The target is a DUF2283 domain-containing protein from the DPANN group, and the sequence used may be a single domain of it: MAIKIHYDEEDDVFTIYDDEHKPSETVEFSEFLNIDIDKNKGIVGLEIFYASEFFSALNKVITKTLLESINKVSVECKNYRNNWFMVLVFENNGEEIRVQLPPLRKSEYTSPLIASCE

The starting binder is a nanobody of 118 residues: QVQLVESGGGLVQAGGSLRLSCAASGSISDIITVGWYRQAPGKERELVAAIWIQLGYPYYADSVKGRFTISRDNAKNTVYLQMNSLKPEDTAVYYCAASEYGFDFDYWGQGTQVTVSS

Co-folded model of the target and the binder:
């Protein structure tokens, strides 16, 4: 599973995707987060708007400068009751910086295909 | 260094309402998530509701969705749990909890008893 990222520094948009899966629909989760799903409602991508604000609200260590320097992200998944909890793991100079995203309901998404889940 | 003080618990008849408050003080600048857990006798403690306080995004367990509302007043450093349409199975000790990272809660209040009579 090869996760790809793109940071549009001018528009402050951070994109995470897996080019092995074809998106069929985009869900506007919030003003900060669009979720790309395939035909089976599996999560195949994330589009994060106002990314420096979004990430700093979830982990103060994350700045625009950090986002500009990140070239590797992995996605982990925690399965808890009726929710998926995705964790973005940014690698920076051998250290991991972790950001837990808001919970995603299993009634709305079948699986986070971009994540390593159990 | 982080103190959480719950209030608003008590005895109420089924169908009634209660509003719990959790006031936070101390070194709270790094708190990103506040949640409410409950524990009934002989049962495991369960997460009922949580809120990312800067984003205002709520989470609810399925058993309370539509009946309970979590909210925050950041000027007062206080989180509320409005509990409507209460049922006897809502009887438990309710705990406020706070986290600097997602749902990994490190700080806990003393608990407040909620008893719903039929």
């Amino acid at each position: 599973m090869a996760i790809k990222i793109h940071y549009d520094e001018e528009d402050d948009v951070f994109t995470i995707y897996d080019d092995e899966h074809k998106p069929s629909e985009t869900v506007e989760f919030s003003e900060f987060l669009n979720i790309d799903i395939d035909k089976n409602k599996g999560i195949v991508g994330l589009e994060i708007f106002y990314a420096s604000e979004f990430f700093s609200a979830l982990n103060k260590v994350i700045t625009k400068t950090l986002l500009e320097s990140i070239n590797k992200v992995s996605v982990e998944c925690k399965n808890y009751r009726n929710n998926w909890f995705m964790v973005l793991v940014f690698e920076n100079n051998g250290e991991e910086i972790r950001v837990q995203l808001p919970p995603l309901r299993k009634s709305e998404y079948t699986s986070p295909l971009i994540a390593s889940c159990e | 260094q982080v103190q959480l003080v719950e209030s608003g618990g008590g005895l109420v008849q089924a169908g009634g309402s209660l509003r719990l408050s959790c006031a936070a003080s101390g070194s709270i600048s790094d708190i990103i998530t506040v949640g409410w857990y409950r524990q009934a006798p002989g049962k495991e403690r369960e997460l009922v509701a949580a809120i990312w306080i800067q984003l205002g995004y709520p989470y609810y367990a399925d058993s309370v969705k539509g009946r309970f509302t979590i909210s925050r007043d950041n000027a007062k450093n206080t989180v509320y749990l409005q509990m409507n349409s209460l049922k006897p199975e809502d009887t438990a000790v309710y705990y406020c909890a706070a986290s600097e990272y997602g749902f990994d809660f490190d700080y806990w209040g003393q608990g407040t008893q909620v008893t719903v009579s039929s």

The site on the target combines a helical patch (Phe54, Ala57, Leu58), strand residues (Phe29, Asn83, Phe85, Arg98 to Gln100) and a loop carrying Pro102 and Pro103. Much of it is nonpolar, although target Lys60, Lys78 and Arg105 add positive charge. Residues are numbered sequentially along each chain, without an antibody numbering scheme. Every structure and outcome described here is a computational prediction rather than a measurement.

## Design 1: Asp104Val

The starting nanobody is the first working design, the one on which substitutions are made and judged. Valine replaces its CDR3 residue Asp104, which only grazes target Lys78. The design ranks lower and has no reliably predicted pose. Even loose contact with the lysine may provide useful charge attraction.

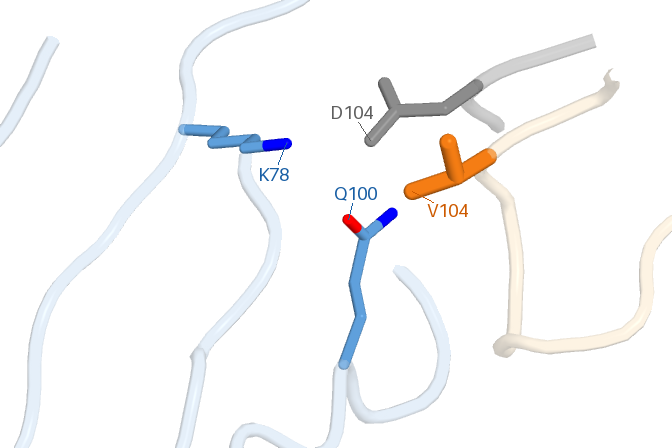
Asp104Val is shown near target Lys78 and Gln100, with the old side chain gray, the new one orange and target residues blue. These views use one predicted model apiece and draw its polar contacts as dashes; the text goes by what most predictions agree on, which may be fewer bonds.

## Design 2: Leu55Thr

In CDR2, Leu55 rests against Ala57 and Leu58 of the target helix. Changing it to threonine is predicted to be harmful, and the binder's placement becomes uncertain. A shorter, more polar side chain probably cannot reproduce leucine's fit to this nonpolar patch.

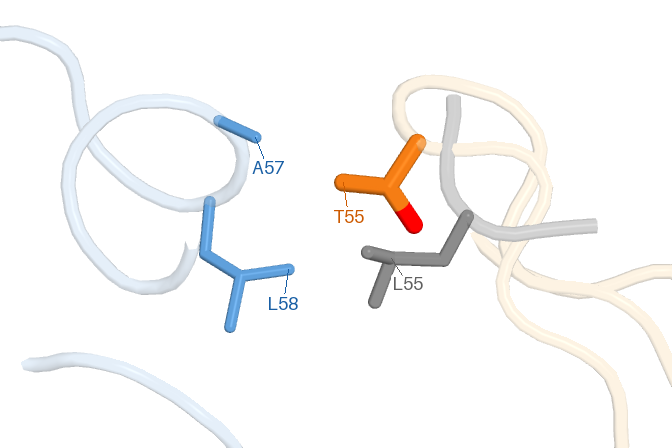
Leu55Thr appears beside target Ala57 and Leu58.

## Design 3: Tyr59Ile

Isoleucine replaces CDR2 Tyr59, which hydrogen bonds to target Asn83 and lies against both that residue and Pro103. The substitution is expected to hurt. No dependable pose emerges, plausibly because isoleucine offers neither a flat ring nor a hydroxyl.

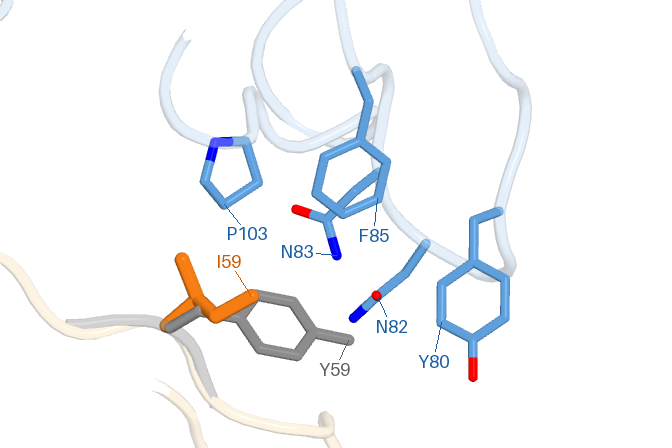
Tyr59Ile is overlaid on the earlier pose, near target Asn83, Phe85 and Pro103.

## Design 4: Tyr101Phe

Tyr101 of CDR3 lies along target Arg98, Val99 and Gln100, and phenylalanine removes only its hydroxyl. This design ranks higher and becomes the working design. The ring touches the same residues, so the contacts do not explain the gain. Perhaps the hydroxyl was partly shielded from water without a compensating partner.

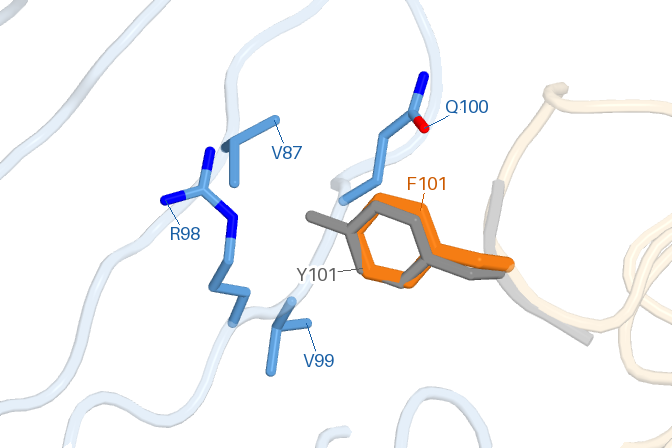
Tyr101Phe is drawn with target Val87, Arg98, Val99 and Gln100.

## Design 5: Tyr59Leu

Binder Tyr59, with its hydrogen bond to target Asn83 and its contact with Pro103, now becomes leucine. The result ranks far lower and cannot be placed with confidence. Together with the isoleucine variant, this suggests that hydrophobicity alone cannot stand in for tyrosine, although the roles of ring and hydroxyl remain unseparated.

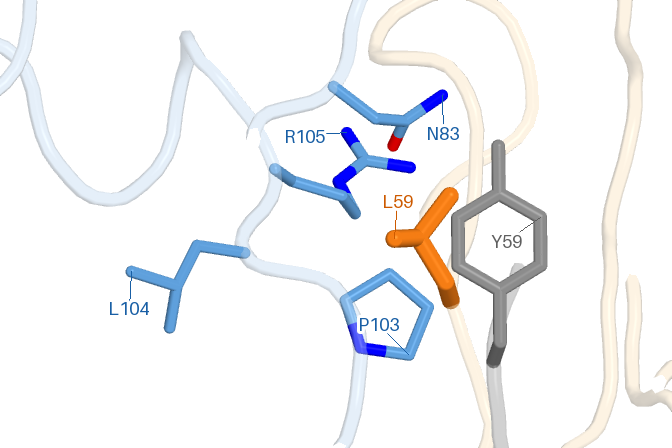
Tyr59Leu appears with target Asn83, Pro103, Leu104 and Arg105.

## Design 6: Gly102Asp

Gly102 in CDR3 makes only glancing contact with target Gln100. Aspartate here is predicted to be very harmful, leaving the pose unresolved. The loop may need a backbone conformation that favors glycine, or there may be no room for a side chain.

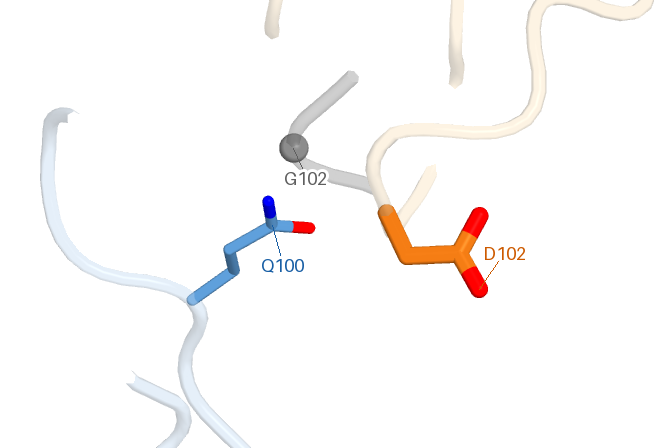
Gly102Asp is superimposed on the earlier pose beside target Gln100.

## Design 7: Trp52Tyr

Tyrosine replaces CDR2 Trp52, which contacts target Leu58, Pro102 and Pro103. The substitution is predicted to be helpful and joins Tyr101Phe in the working design. Tyr52 keeps target Leu58 and Pro102 but gives up Pro103. The smaller ring may sit more comfortably between helix and loop, though the contacts alone do not account for the gain.

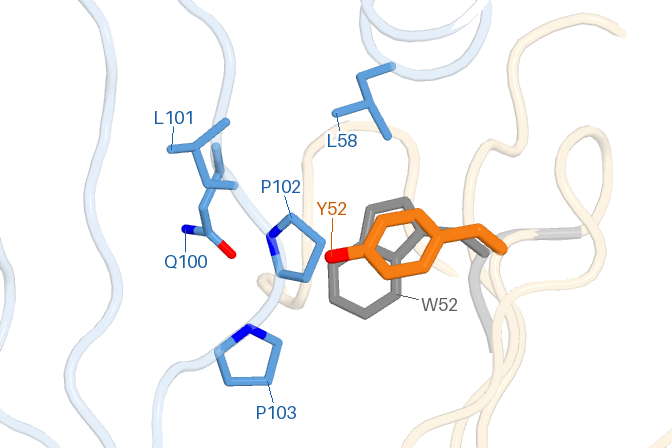
Trp52Tyr is shown among target Leu58 and Gln100 to Pro103.

## Design 8: Phe103Tyr

In CDR3, Phe103 sits against target Phe85 and Pro103 and makes a backbone hydrogen bond to Gln100. Converting it to tyrosine is expected to hurt. The nonpolar contacts survive, but that bond disappears, while binder Tyr52 gains one to the backbone of target Gln100. The added hydroxyl may suit this nonpolar spot poorly and shift the loop.

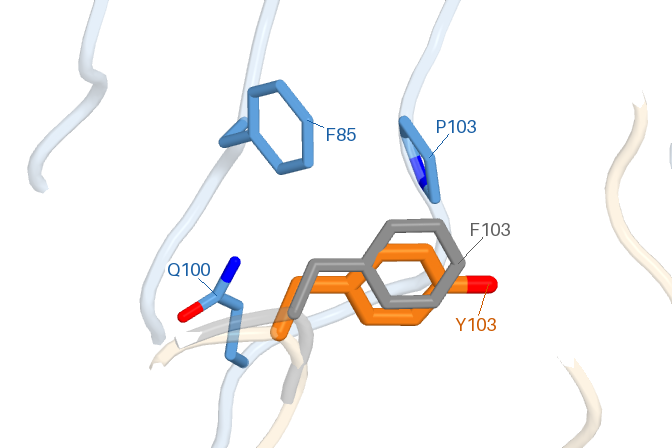
Phe103Tyr is drawn against target Phe85, Gln100 and Pro103.

## Design 9: Ser29Asp

Ser29 of CDR1, which has no persistent contact with the target, becomes aspartate. The change is predicted to be harmless but brings no advantage and is not kept. Aspartate also finds no steady partner, which probably explains the indifference.

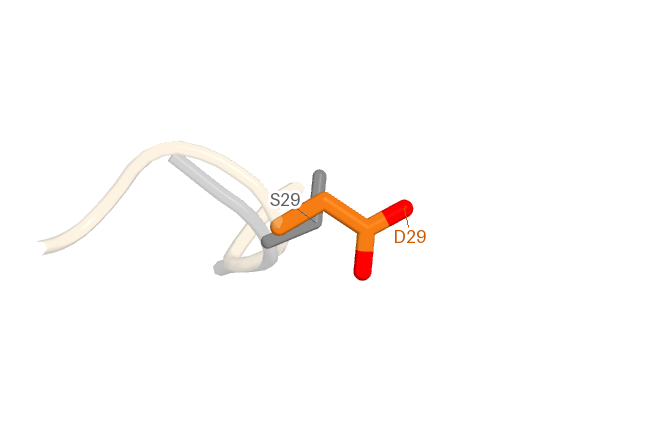
Ser29Asp is shown with no target residue close enough to draw.

## Design 10: Phe103Met

Methionine takes the place of binder Phe103, the ring against target Phe85 and Pro103. The design ranks higher, and the substitution is carried forward. Met103 preserves both contacts and the backbone hydrogen bond to target Gln100. Since the partners are unchanged, the reason is uncertain, but a flexible nonpolar chain may adapt to this surface better than either ring.

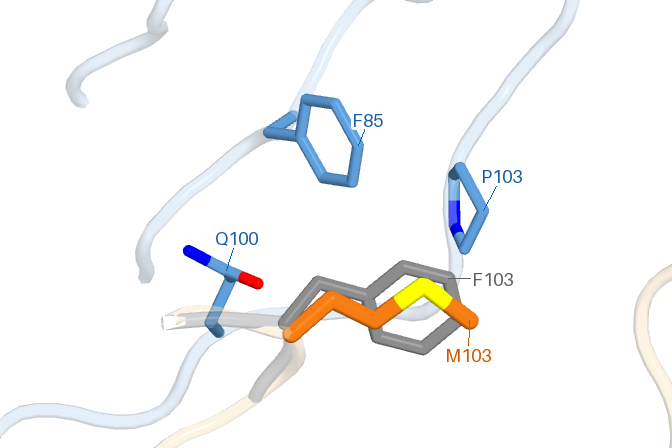
Phe103Met appears with target Phe85, Gln100 and Pro103.

## Design 11: Ile32Phe

Ile32 in CDR1 leans on target Leu58. With phenylalanine in its place, the design ranks far lower and lacks a trustworthy pose. Binder Tyr52 and Leu55 also meet that leucine, so a larger ring may crowd the cluster.

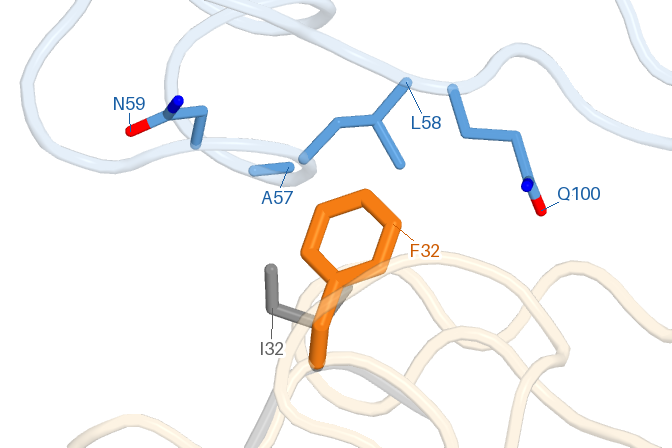
Ile32Phe is laid onto the earlier pose near target Ala57, Leu58, Asn59 and Gln100.

## Design 12: Gly102Val

Valine replaces binder Gly102, which just brushes target Gln100. This is expected to hurt greatly, and the model settles on no convincing arrangement. Because a nonpolar residue fares poorly as aspartate does, crowding or backbone strain is a likelier cause than charge.

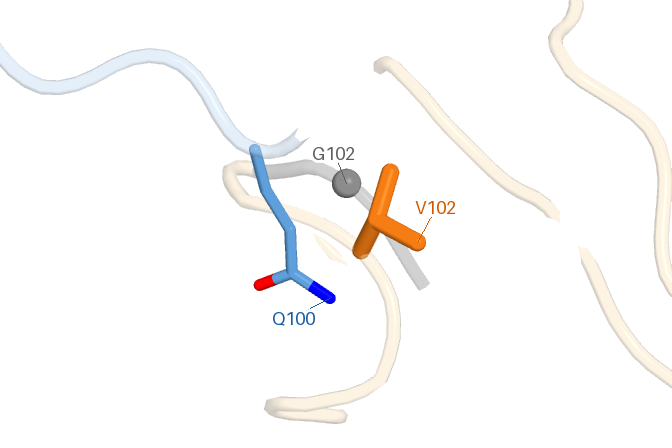
Gly102Val is drawn next to target Gln100.

## Design 13: Leu55Phe

In the working design, Leu55 now touches target Phe32 and Phe54 as well as Ala57 and Leu58. Substituting phenylalanine is predicted to be strongly harmful. The complex cannot be modelled confidently, which suggests that this patch accommodates a bulky ring poorly despite its own aromatic residues.

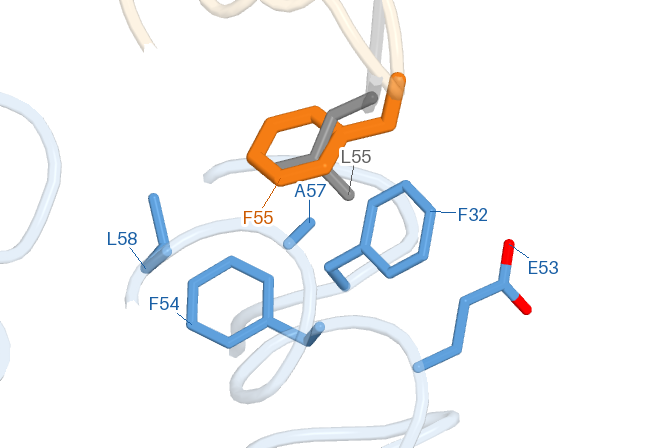
Leu55Phe is shown with target Phe32, Glu53, Phe54, Ala57 and Leu58.

## Design 14: Phe101Leu

Binder Phe101, lying over target Arg98, Val99 and Gln100, becomes leucine. The design ranks far lower, with no well-defined pose. Tyrosine and phenylalanine both maintain these contacts, so a flat aromatic face is probably what suits this strand.

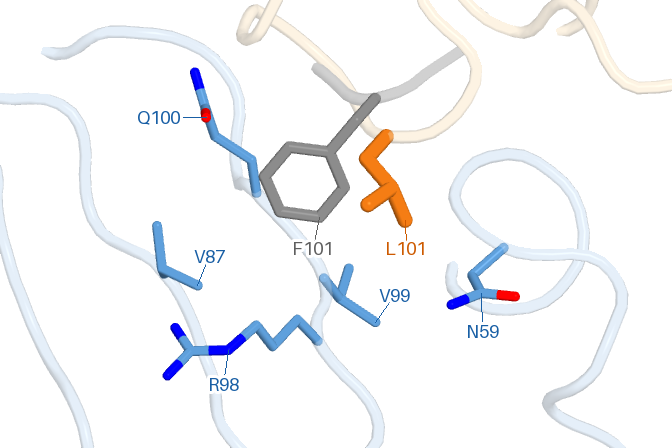
Phe101Leu appears near target Asn59, Val87 and Arg98 to Gln100.

## Design 15: Tyr57His

Tyr57 of CDR2 contacts target Phe29 and Pro102. Histidine in its place is predicted to be harmless, ranking about level, and the working design retains tyrosine. His57 reaches the same partners, suggesting that a smaller, more polar ring suffices.

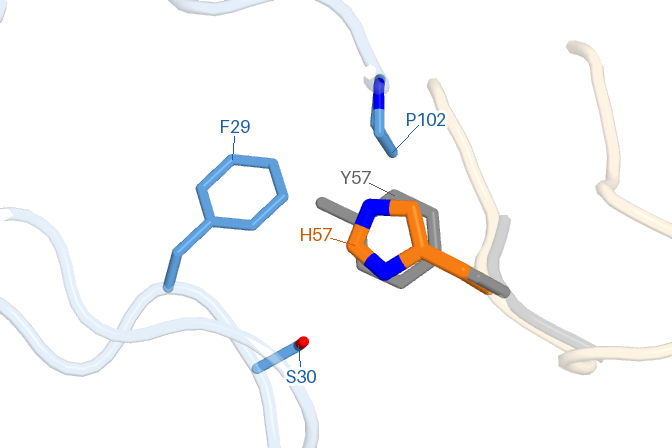
Tyr57His is drawn with target Phe29, Ser30 and Pro102.

## Design 16: Leu55Met

Methionine replaces binder Leu55 amid target Phe32, Phe54, Ala57 and Leu58. The substitution is expected to hurt considerably. Met55 holds the helix contacts but loses target Phe32. With threonine and phenylalanine also ranking lower, the patch appears to select for leucine's particular size and branching.

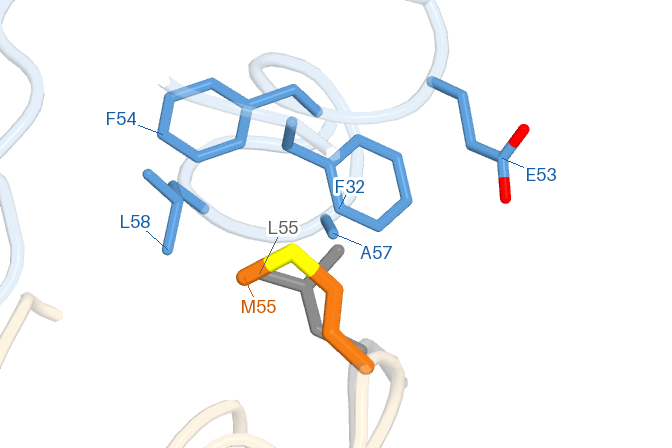
Leu55Met is shown among target Phe32, Glu53, Phe54, Ala57 and Leu58.

## Design 17: Asp30Tyr

Asp30 in CDR1 forms a salt bridge with target Lys60. Exchanging it for tyrosine is predicted to be very harmful, and the binding geometry becomes doubtful. Loss of the charge pair is the likely cause, though added bulk may contribute.

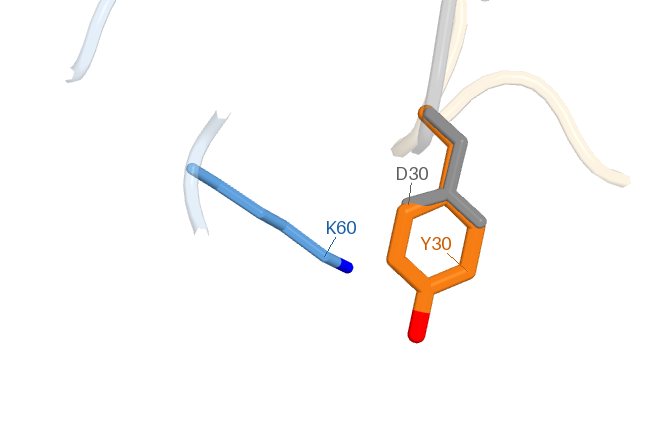
Asp30Tyr is overlaid on the earlier pose beside target Lys60.

## Design 18: Gly102Lys

Lysine is introduced at binder Gly102, which scarcely reaches target Gln100. This design ranks far lower and yields no credible pose. Acidic, nonpolar and basic replacements all fare poorly, pointing to a need for glycine's small size or backbone freedom.

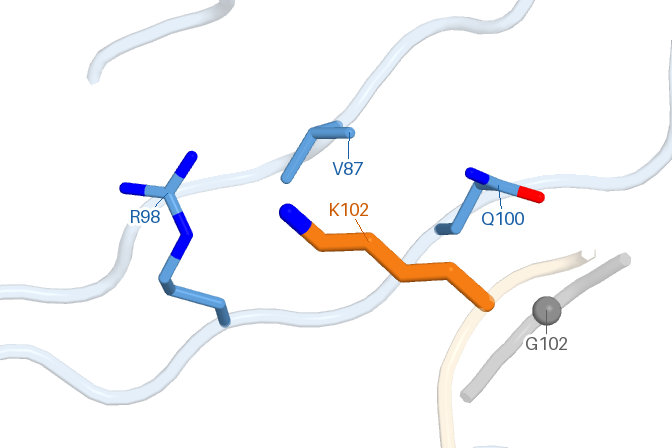
Gly102Lys is superimposed on the earlier pose near target Val87, Arg98 and Gln100.

## The final design and the target's preferences

The highest-ranked binder is design 10, which carries Trp52Tyr, Tyr101Phe and Phe103Met: QVQLVESGGGLVQAGGSLRLSCAASGSISDIITVGWYRQAPGKERELVAAIYIQLGYPYYADSVKGRFTISRDNAKNTVYLQMNSLKPEDTAVYYCAASEFGMDFDYWGQGTQVTVSS

It ranks far higher than the starting nanobody, and its interface is predicted with moderate confidence.

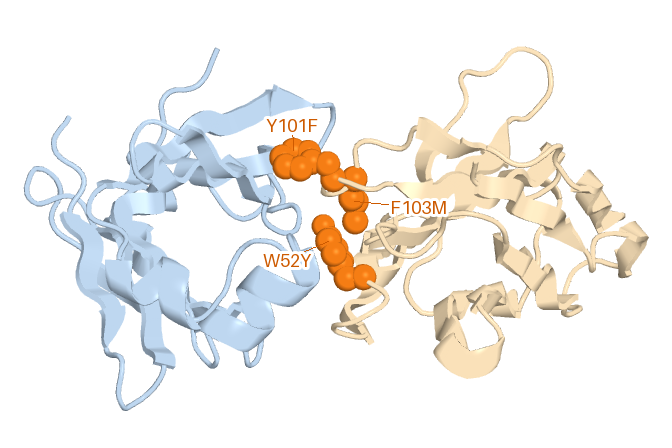
The final complex is shown with the target pale blue, the binder pale orange and the side chains that differ from the start as orange spheres.

The predictions favor a closely fitted, largely nonpolar interface. Against the target helix, they prefer binder Ile32, the branched Leu55, and tyrosine over tryptophan at position 52. Elsewhere in CDR2, they favor Tyr59, which hydrogen bonds to target Asn83, while position 57 accepts tyrosine or histidine. In CDR3, they favor an aromatic ring without a hydroxyl at 101, glycine at 102, and flexible methionine at 103 with its backbone bond to target Gln100 intact.

Around this core, the predictions favor keeping binder Asp30 and Asp104 opposite target Lys60 and Lys78. Framework Glu44 and Asp62 also pair with target Arg81 and Arg105 in the final model, although neither is tested by substitution. The changes to avoid are removing the acid at binder position 30 or 104, adding a side chain at 102, enlarging 32, reshaping 55, placing tyrosine at 103, and exchanging the rings at 59 or 101 for aliphatic chains.